# Side-chain substitutions in a minibinder against a DUF5685 family protein

An asparagine on a loop stood out at the edge of the target site, a polar side chain beside a helical surface rich in isoleucine, leucine and phenylalanine. The target was a DUF5685 family protein from Eubacteriales, or possibly one domain of it. All structures and binding outcomes described here were computed rather than measured.

Target sequence: MENLKKLEDEKSTNIDAVSNTFGNLMGEIFSYKDDQYRDDLRNIGFNIGKYIYTLDAYEDLDKDVKKGRYNPFIEYIDKKEELKQKVDRLISISLGYLAQSIDNLHIKANINIIENIVYSGVYLRYKNILNKGCEVNVQQSYL

Starting 65-residue minibinder: MNNEKYKRIIEKFREAIKKRGIKSVFDINSPHFEKIEKELKEVNPDLTPTEVALIMILLFATYSR

Predicted structure:
Amino acid sequence: MENLKKLEDEKSTNIDAVSNTFGNLMGEIFSYKDDQYRDDLRNIGFNIGKYIYTLDAYEDLDKDVKKGRYNPFIEYIDKKEELKQKVDRLISISLGYLAQSIDNLHIKANINIIENIVYSGVYLRYKNILNKGCEVNVQQSYL
Amino acid sequence: MNNEKYKRIIEKFREAIKKRGIKSVFDINSPHFEKIEKELKEVNPDLTPTEVALIMILLFATYSR
Repeated sequence: MENLKKLEDEKSTNIDAVSNTFGNLMGEIFSYKDDQYRDDLRNIGFNIGKYIYTLDAYEDLDKDVKKGRYNPFIEYIDKKEELKQKVDRLISISLGYLAQSIDNLHIKANINIIENIVYSGVYLRYKNILNKGCEVNVQQSYL
Repeated sequence: MNNEKYKRIIEKFREAIKKRGIKSVFDINSPHFEKIEKELKEVNPDLTPTEVALIMILLFATYSR
């Protein structure tokens, strides 16, 4: 918490530093039980935290700039296609580690619920958000 | 059915978030996690503790802002 606030107060554009700090917070929150699953749940929380932070920063860039608020992607305000490609790569990496960590839990009975949330709730949500900017631009072109 | 169970989990998660006045995922803390985990278990008693923890982590990723 304090480390993330410090990086944001300093106007850091190091997305790895800020997203890792939030990922560590999420990892600690979700791994507080001392059992055999703790390390895998920490990694899952960490990678979900990076996903959340990175995707929210992407979604909020225009609004944050307009309101004079901090955003780690400020340098990309005029480079939206480059930012989209960068965010796509960052999130793909985090979701790859997420999938590996979930596999390590060896869930059997309710794996279909887990897979539905991962695909429809996590994966497709990120793809839809990245494509939404393109959809808005296309709609404006036809008007 | 899996689709109906999925819907119950989503509905309960959204109720739990709203009940606590959580407006952003950045507002989440350990007491919130423990309470929401308990409420998810109430609706889905056949889930293991590890499954509930995992489902909760994943649902925070789906939380819009």

The binder laid its third helix along the hydrophobic surface and hydrogen-bonded to the asparagine, target Asn110, through Lys5 and Glu51. Each variant was compared with the baseline, the best design up to that point.

## I9V+S30Y+A61I

The variant I9V+S30Y+A61I ranked far lower than the starting design. Originally, binder Ile9 lay against target Ile113, Ser30 grazed target Ile29, and Ala61 met target Ile48 and Tyr51. No reliable complex was predicted afterwards. Branched isoleucine may have crowded the space that alanine occupied, although its effect was not isolated.

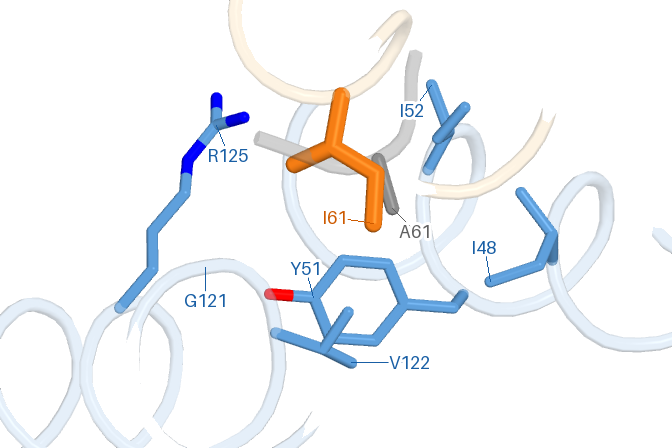
A61I near target Ile48, Tyr51 and Ile52, with the old side chain gray, the new one orange and target residues blue. Only one of the repeated predictions is pictured each time, with dashes for its possible hydrogen bonds; the text follows the consensus of the predictions, so the two can differ.

## I10S+S30D+I57P

With I10S+S30D+I57P, the ranking hardly moved, and the baseline was kept. Binder Ser10 and Asp30 made no persistent target contact. In the third helix, Pro57 retained the isoleucine's contacts with target Phe30 and Ile48 but lost target Ile44. Since proline usually strains a helix, this tolerance suggested a forgiving position.

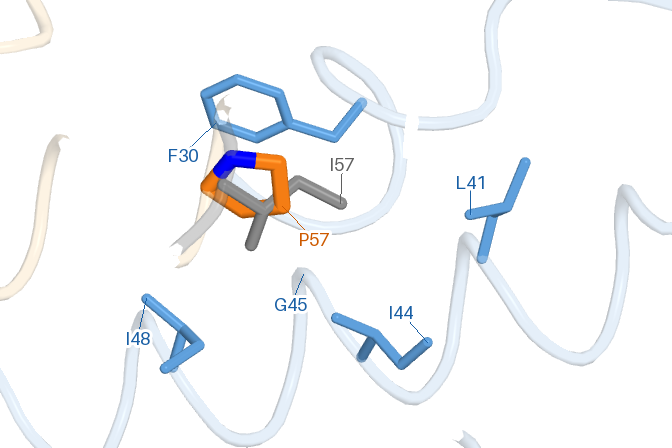
I57P beside target Phe30, Ile44 and Ile48.

## L54Q+T62Q

L54Q+T62Q ranked far lower and could not be placed confidently on the target. Binder Leu54 had nestled among target Ile44, Ile102 and Ile114, while Thr62 rested on target Gly121. Burying a polar amide among isoleucines was a plausible cause, though Gln62 may also have contributed.

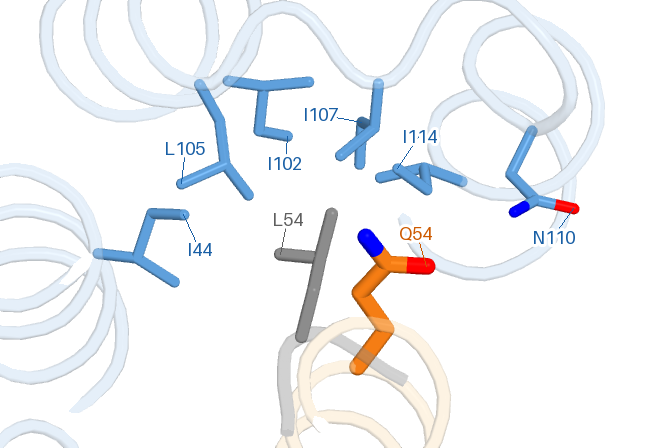
L54Q among target Ile44, Ile102 and Ile114.

## E37R+L58I

A much lower rank also followed E37R+L58I, which gave no dependable binding geometry. Binder Glu37 had formed a hydrogen bond with target Tyr32 and a salt bridge with target Lys33, which arginine would be expected to repel. Binder Leu58 had touched target Leu98, Ile117 and Val118, where branching closer to the backbone might fit poorly.

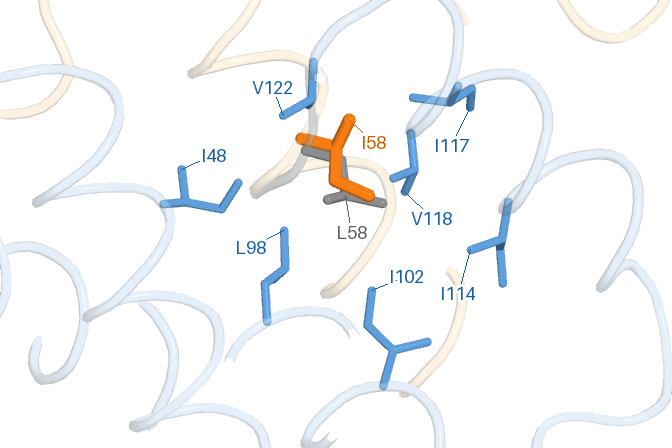
L58I near target Leu98, Ile117 and Val118.

## Y6R+S30P

Y6R+S30P ranked higher and became the baseline. In the binder's first helix, Tyr6 had leaned on target Asn116 and Ile117. Arg6 instead lay along target Ile113 and Asn116 and hydrogen-bonded to the latter, its long stem and polar tip apparently suiting this mixed surface. Binder Pro30 had no stable target contact but might have steadied the start of the second helix, so either substitution could have helped.

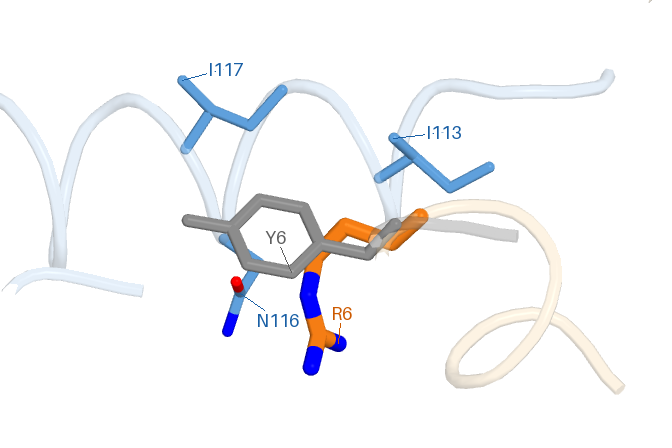
Y6R beside target Ile113, Asn116 and Ile117.

## F26L

On its own, F26L ranked higher and was carried forward. Phe26, in a binder loop, had contacted target Phe22, Ile52 and Tyr53, whereas Leu26 met target Met1, Phe22 and Leu25. Nearby, binder Val25 gained contact with target Phe22, and binder Ile28 with target Ile29. The smaller, still hydrophobic side chain seemed to let the loop settle differently.

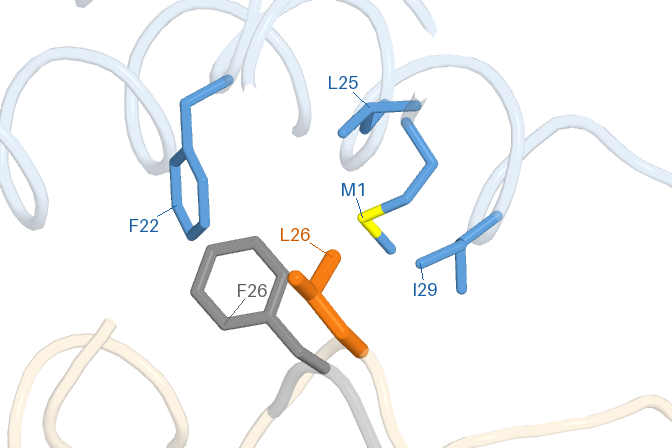
F26L near target Met1, Phe22 and Leu25, with the earlier binder superimposed on the variant's pose.

## L58D+F60Y

The pair L58D+F60Y ranked far below the baseline, leaving no credible model of the complex. Binder Leu58 had been surrounded by target Ile48, Leu98, Ile117 and Val118, and binder Phe60 had met target Phe30. A carboxylate is costly to remove from water, making Asp58 the likelier cause, although the added tyrosine hydroxyl could not be excluded.

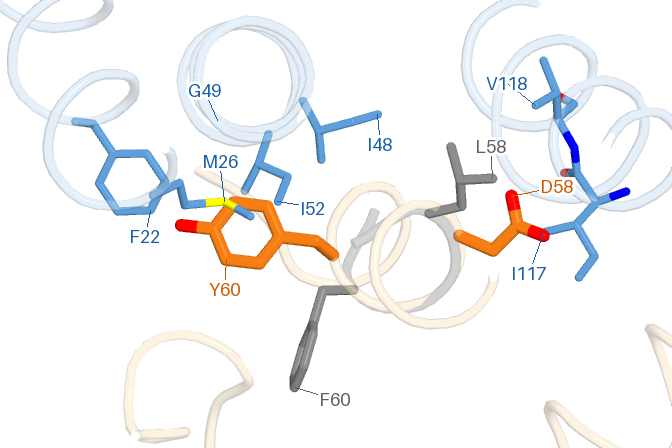
L58D+F60Y superimposed on the earlier design's pose, near target Met26, Ile48, Ile117 and Val118.

## F33V+E51Q+L58V

F33V+E51Q+L58V likewise ranked far lower. Val33, in the binder's second helix, lost target Ile29, and Val58 no longer reached target Ile48 or Leu98. Binder Gln51 kept the hydrogen bond to target Asn110 and added one to the backbone of target Ala109. Thinner hydrophobic packing, the lost charge, or both may have outweighed that addition.

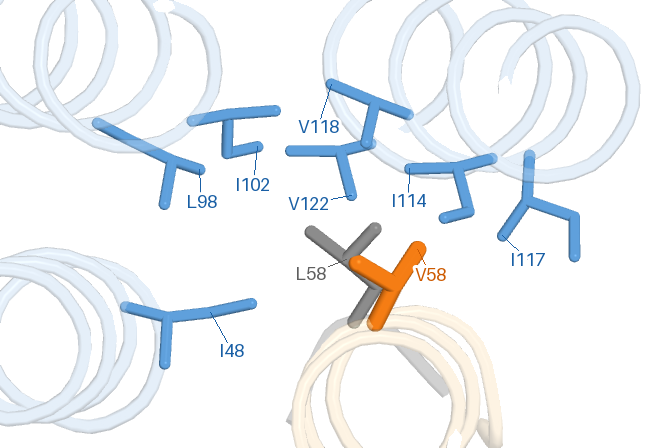
L58V among target Ile48, Leu98, Ile117 and Val118.

## F33H+E51D

F33H+E51D ranked about level with the baseline and was not adopted. Like valine, binder His33 kept target Phe30 and Tyr32 but lost target Ile29, so that loss alone was unlikely to explain the preceding result. Binder Asp51 gave up target Ile107 while preserving both the negative charge and the hydrogen bond to target Asn110.

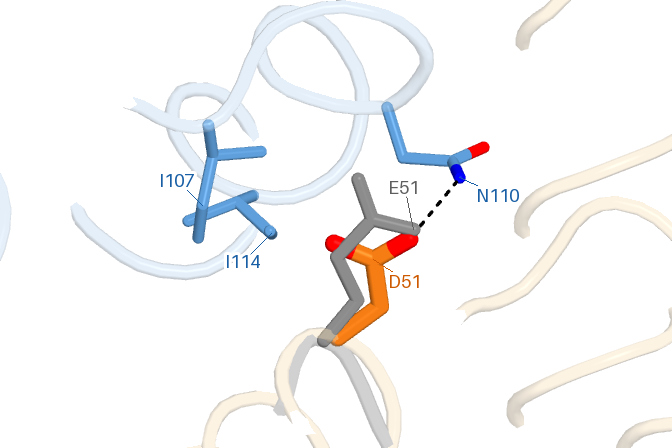
E51D beside target Ile107, Asn110 and Ile114.

## F33W+N44L+A61L

The combination F33W+N44L+A61L ranked much lower, and its placement was uncertain. Asn44, in a binder loop, had only brushed target Asn110 and Ile113. Binder Ala61 had fitted against target Ile48 and Tyr51, with a backbone hydrogen bond to target Arg125. Extra bulk there, or from binder Trp33 against target Phe30 and Tyr32, may have prevented a close approach.

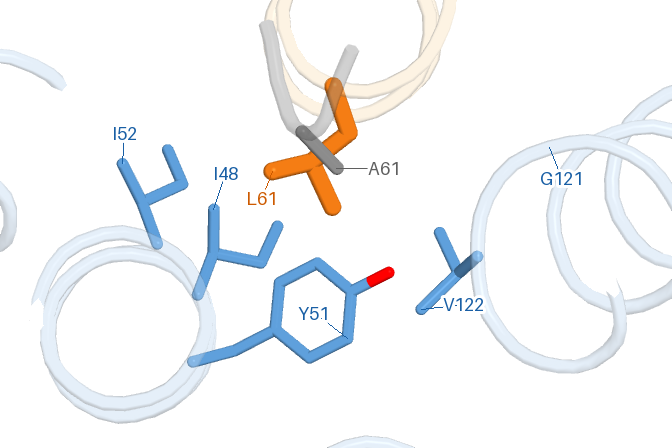
A61L near target Ile48, Tyr51 and Gly121.

## F33L+A61L

F33L+A61L also ranked far lower. Binder Leu33 preserved the phenylalanine's contacts, but Leu61 left target Tyr51 and lay against target Phe30, Ile48 and Ile52. Meanwhile, binder Leu58 lost target Ile48 and Leu98. This suggested that a large residue at position 61 disturbed the packing one helical turn away.

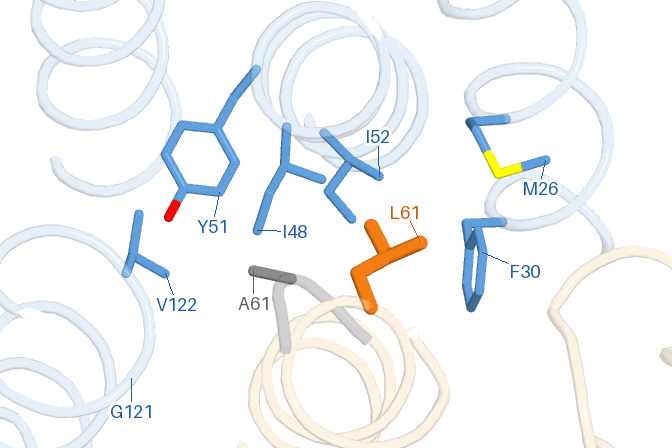
A61L among target Phe30, Ile48, Tyr51 and Ile52.

## N3E+P49S+I57A

N3E+P49S+I57A ranked higher, and all three substitutions entered the baseline. Binder position 3 stayed clear of the target, and Ser49, like the proline, only skimmed target Lys33. Binder Ala57 kept target Phe30 but relinquished target Ile44, Gly45 and Ile48. Elsewhere, binder Asn2 gained target Ile113 and Thr62 regained target Gly121, yet Leu58 lost target Ile48 and Leu98, showing that this loss was not always damaging. The contacts did not explain the improvement.

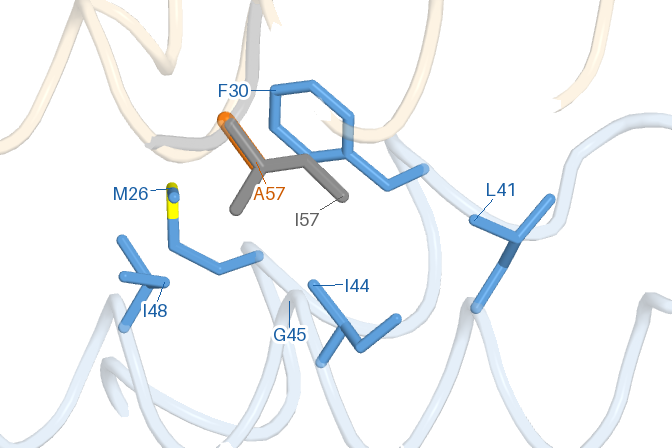
I57A beside target Phe30, Ile44, Gly45 and Ile48.

## S49V+E51N

The ranking fell far lower with S49V+E51N. Binder Val49 remained at the fringe of target Lys33. Binder Asn51 lost target Ile107 but hydrogen-bonded to target Asn110 and the Ala109 backbone. Because the similarly sized aspartate had been tolerated, the missing charge was a reasonable suspect, although valine might also have disturbed the start of the third helix.

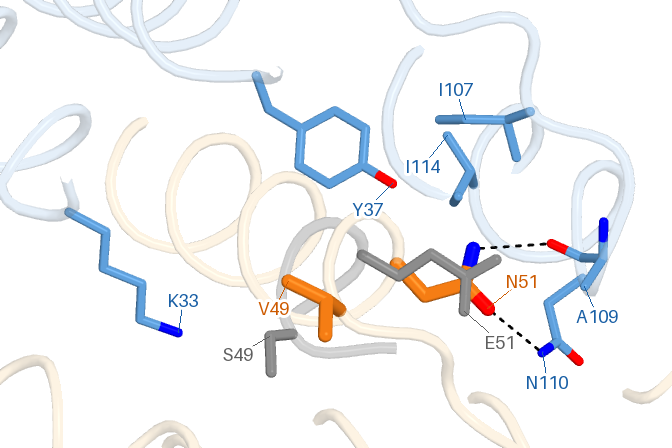
S49V+E51N near target Lys33, Ile107, Ala109 and Asn110.

## D46N+A53I

D46N+A53I ranked higher and replaced the baseline. In the binder's third helix, Ala53 had touched only target Leu41, whereas Ile53 also reached target Phe30 and Tyr32. Binder loop position 46 stayed in glancing contact with target Asn110. Fuller packing against the aromatic rings was the likelier explanation, and the gain came despite the loss of the bonds from binder Lys5 and Glu37 to target Asn110 and Lys33, respectively.

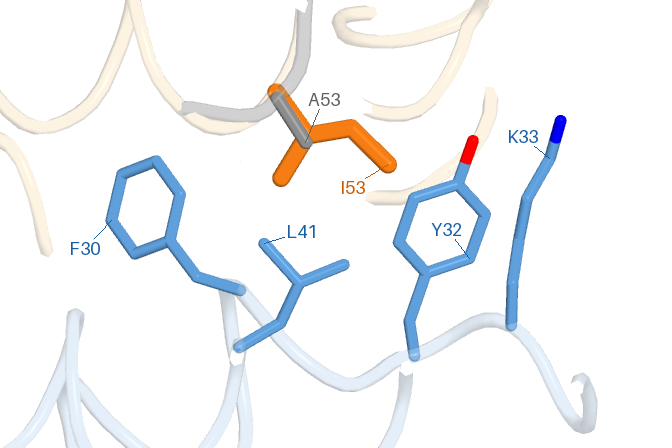
A53I among target Phe30, Tyr32 and Leu41.

## N44A

N44A left the rank essentially unchanged and was not retained. Alanine removed the binder loop's faint contacts with target Asn110 and Ile113, implying that they mattered little. A new salt bridge between binder Arg65 and target Asp56 brought no evident net benefit.

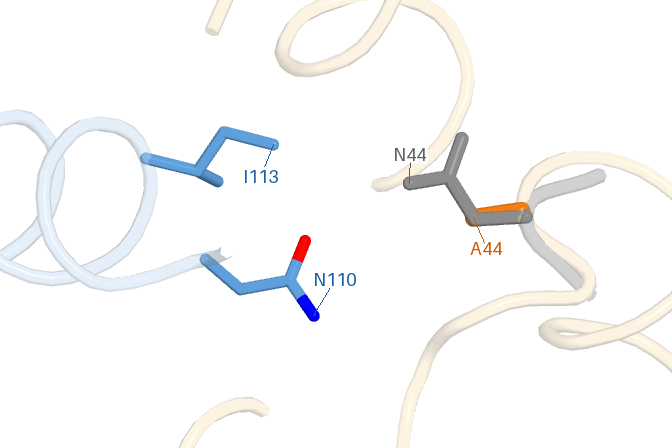
N44A near target Asn110 and Ile113.

## I28M+R65K

The variant I28M+R65K ranked about the same, so the baseline stood. Binder Met28 made lighter contact with target Ile29 than isoleucine had, and neither arginine nor lysine at the binder's C-terminus engaged the target consistently. Both positions appeared peripheral.

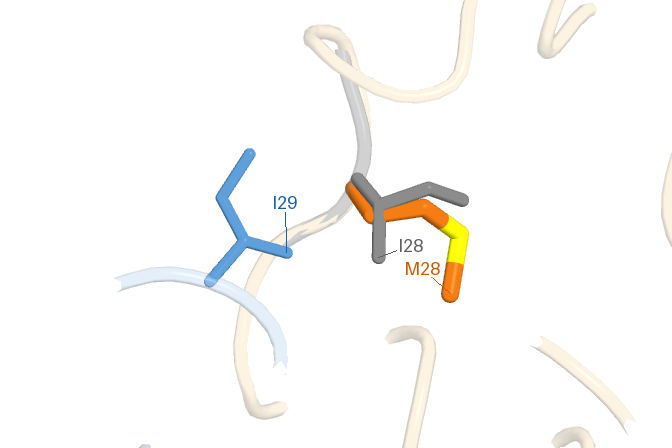
I28M beside target Ile29.

## N3E+Y6R+F26L+S30P+D46N+P49S+A53I+I57A

The best design overall was the baseline reached with D46N+A53I. Carrying these eight substitutions, it ranked far higher than the start and had a confidently predicted interface.

Final sequence: MNEEKRKRIIEKFREAIKKRGIKSVLDINPPHFEKIEKELKEVNPNLTSTEVILIMALLFATYSR

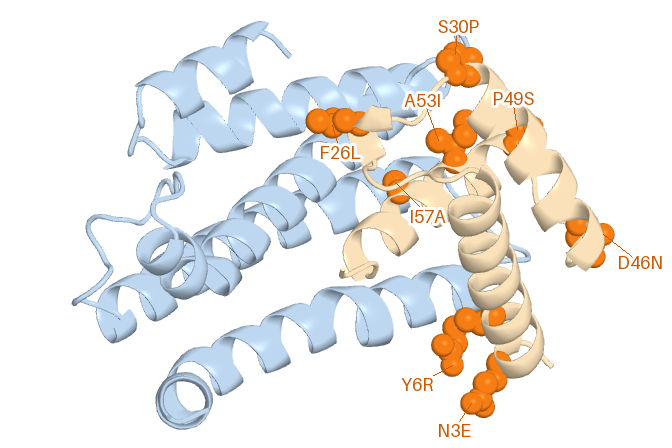
The final complex, with the target pale blue, the binder pale orange and the substituted side chains as orange spheres.

The predictions favored a hydrophobic third helix as the core of the interface. Binder Ile53 met target Phe30, Tyr32 and Leu41, Leu54 sat among target Ile44, Ile102 and Ile114, and Leu58 lay against target Ile48, Ile117 and Val118. Larger was not always better, since the best design had alanine at 57 and 61, and leucine outranked phenylalanine at 26, the only gain traced to a single substitution. At the rim, the favored arrangement placed binder Arg6 beside target Asn116 and an acidic residue at 51 beside target Asn110.

The predictions disfavored binders with bulk at 61, glutamine at 54, a neutral amide at 51, or any tested replacement for Leu58. Each of these was tried only alongside other substitutions, so the individual cautions remained inferences.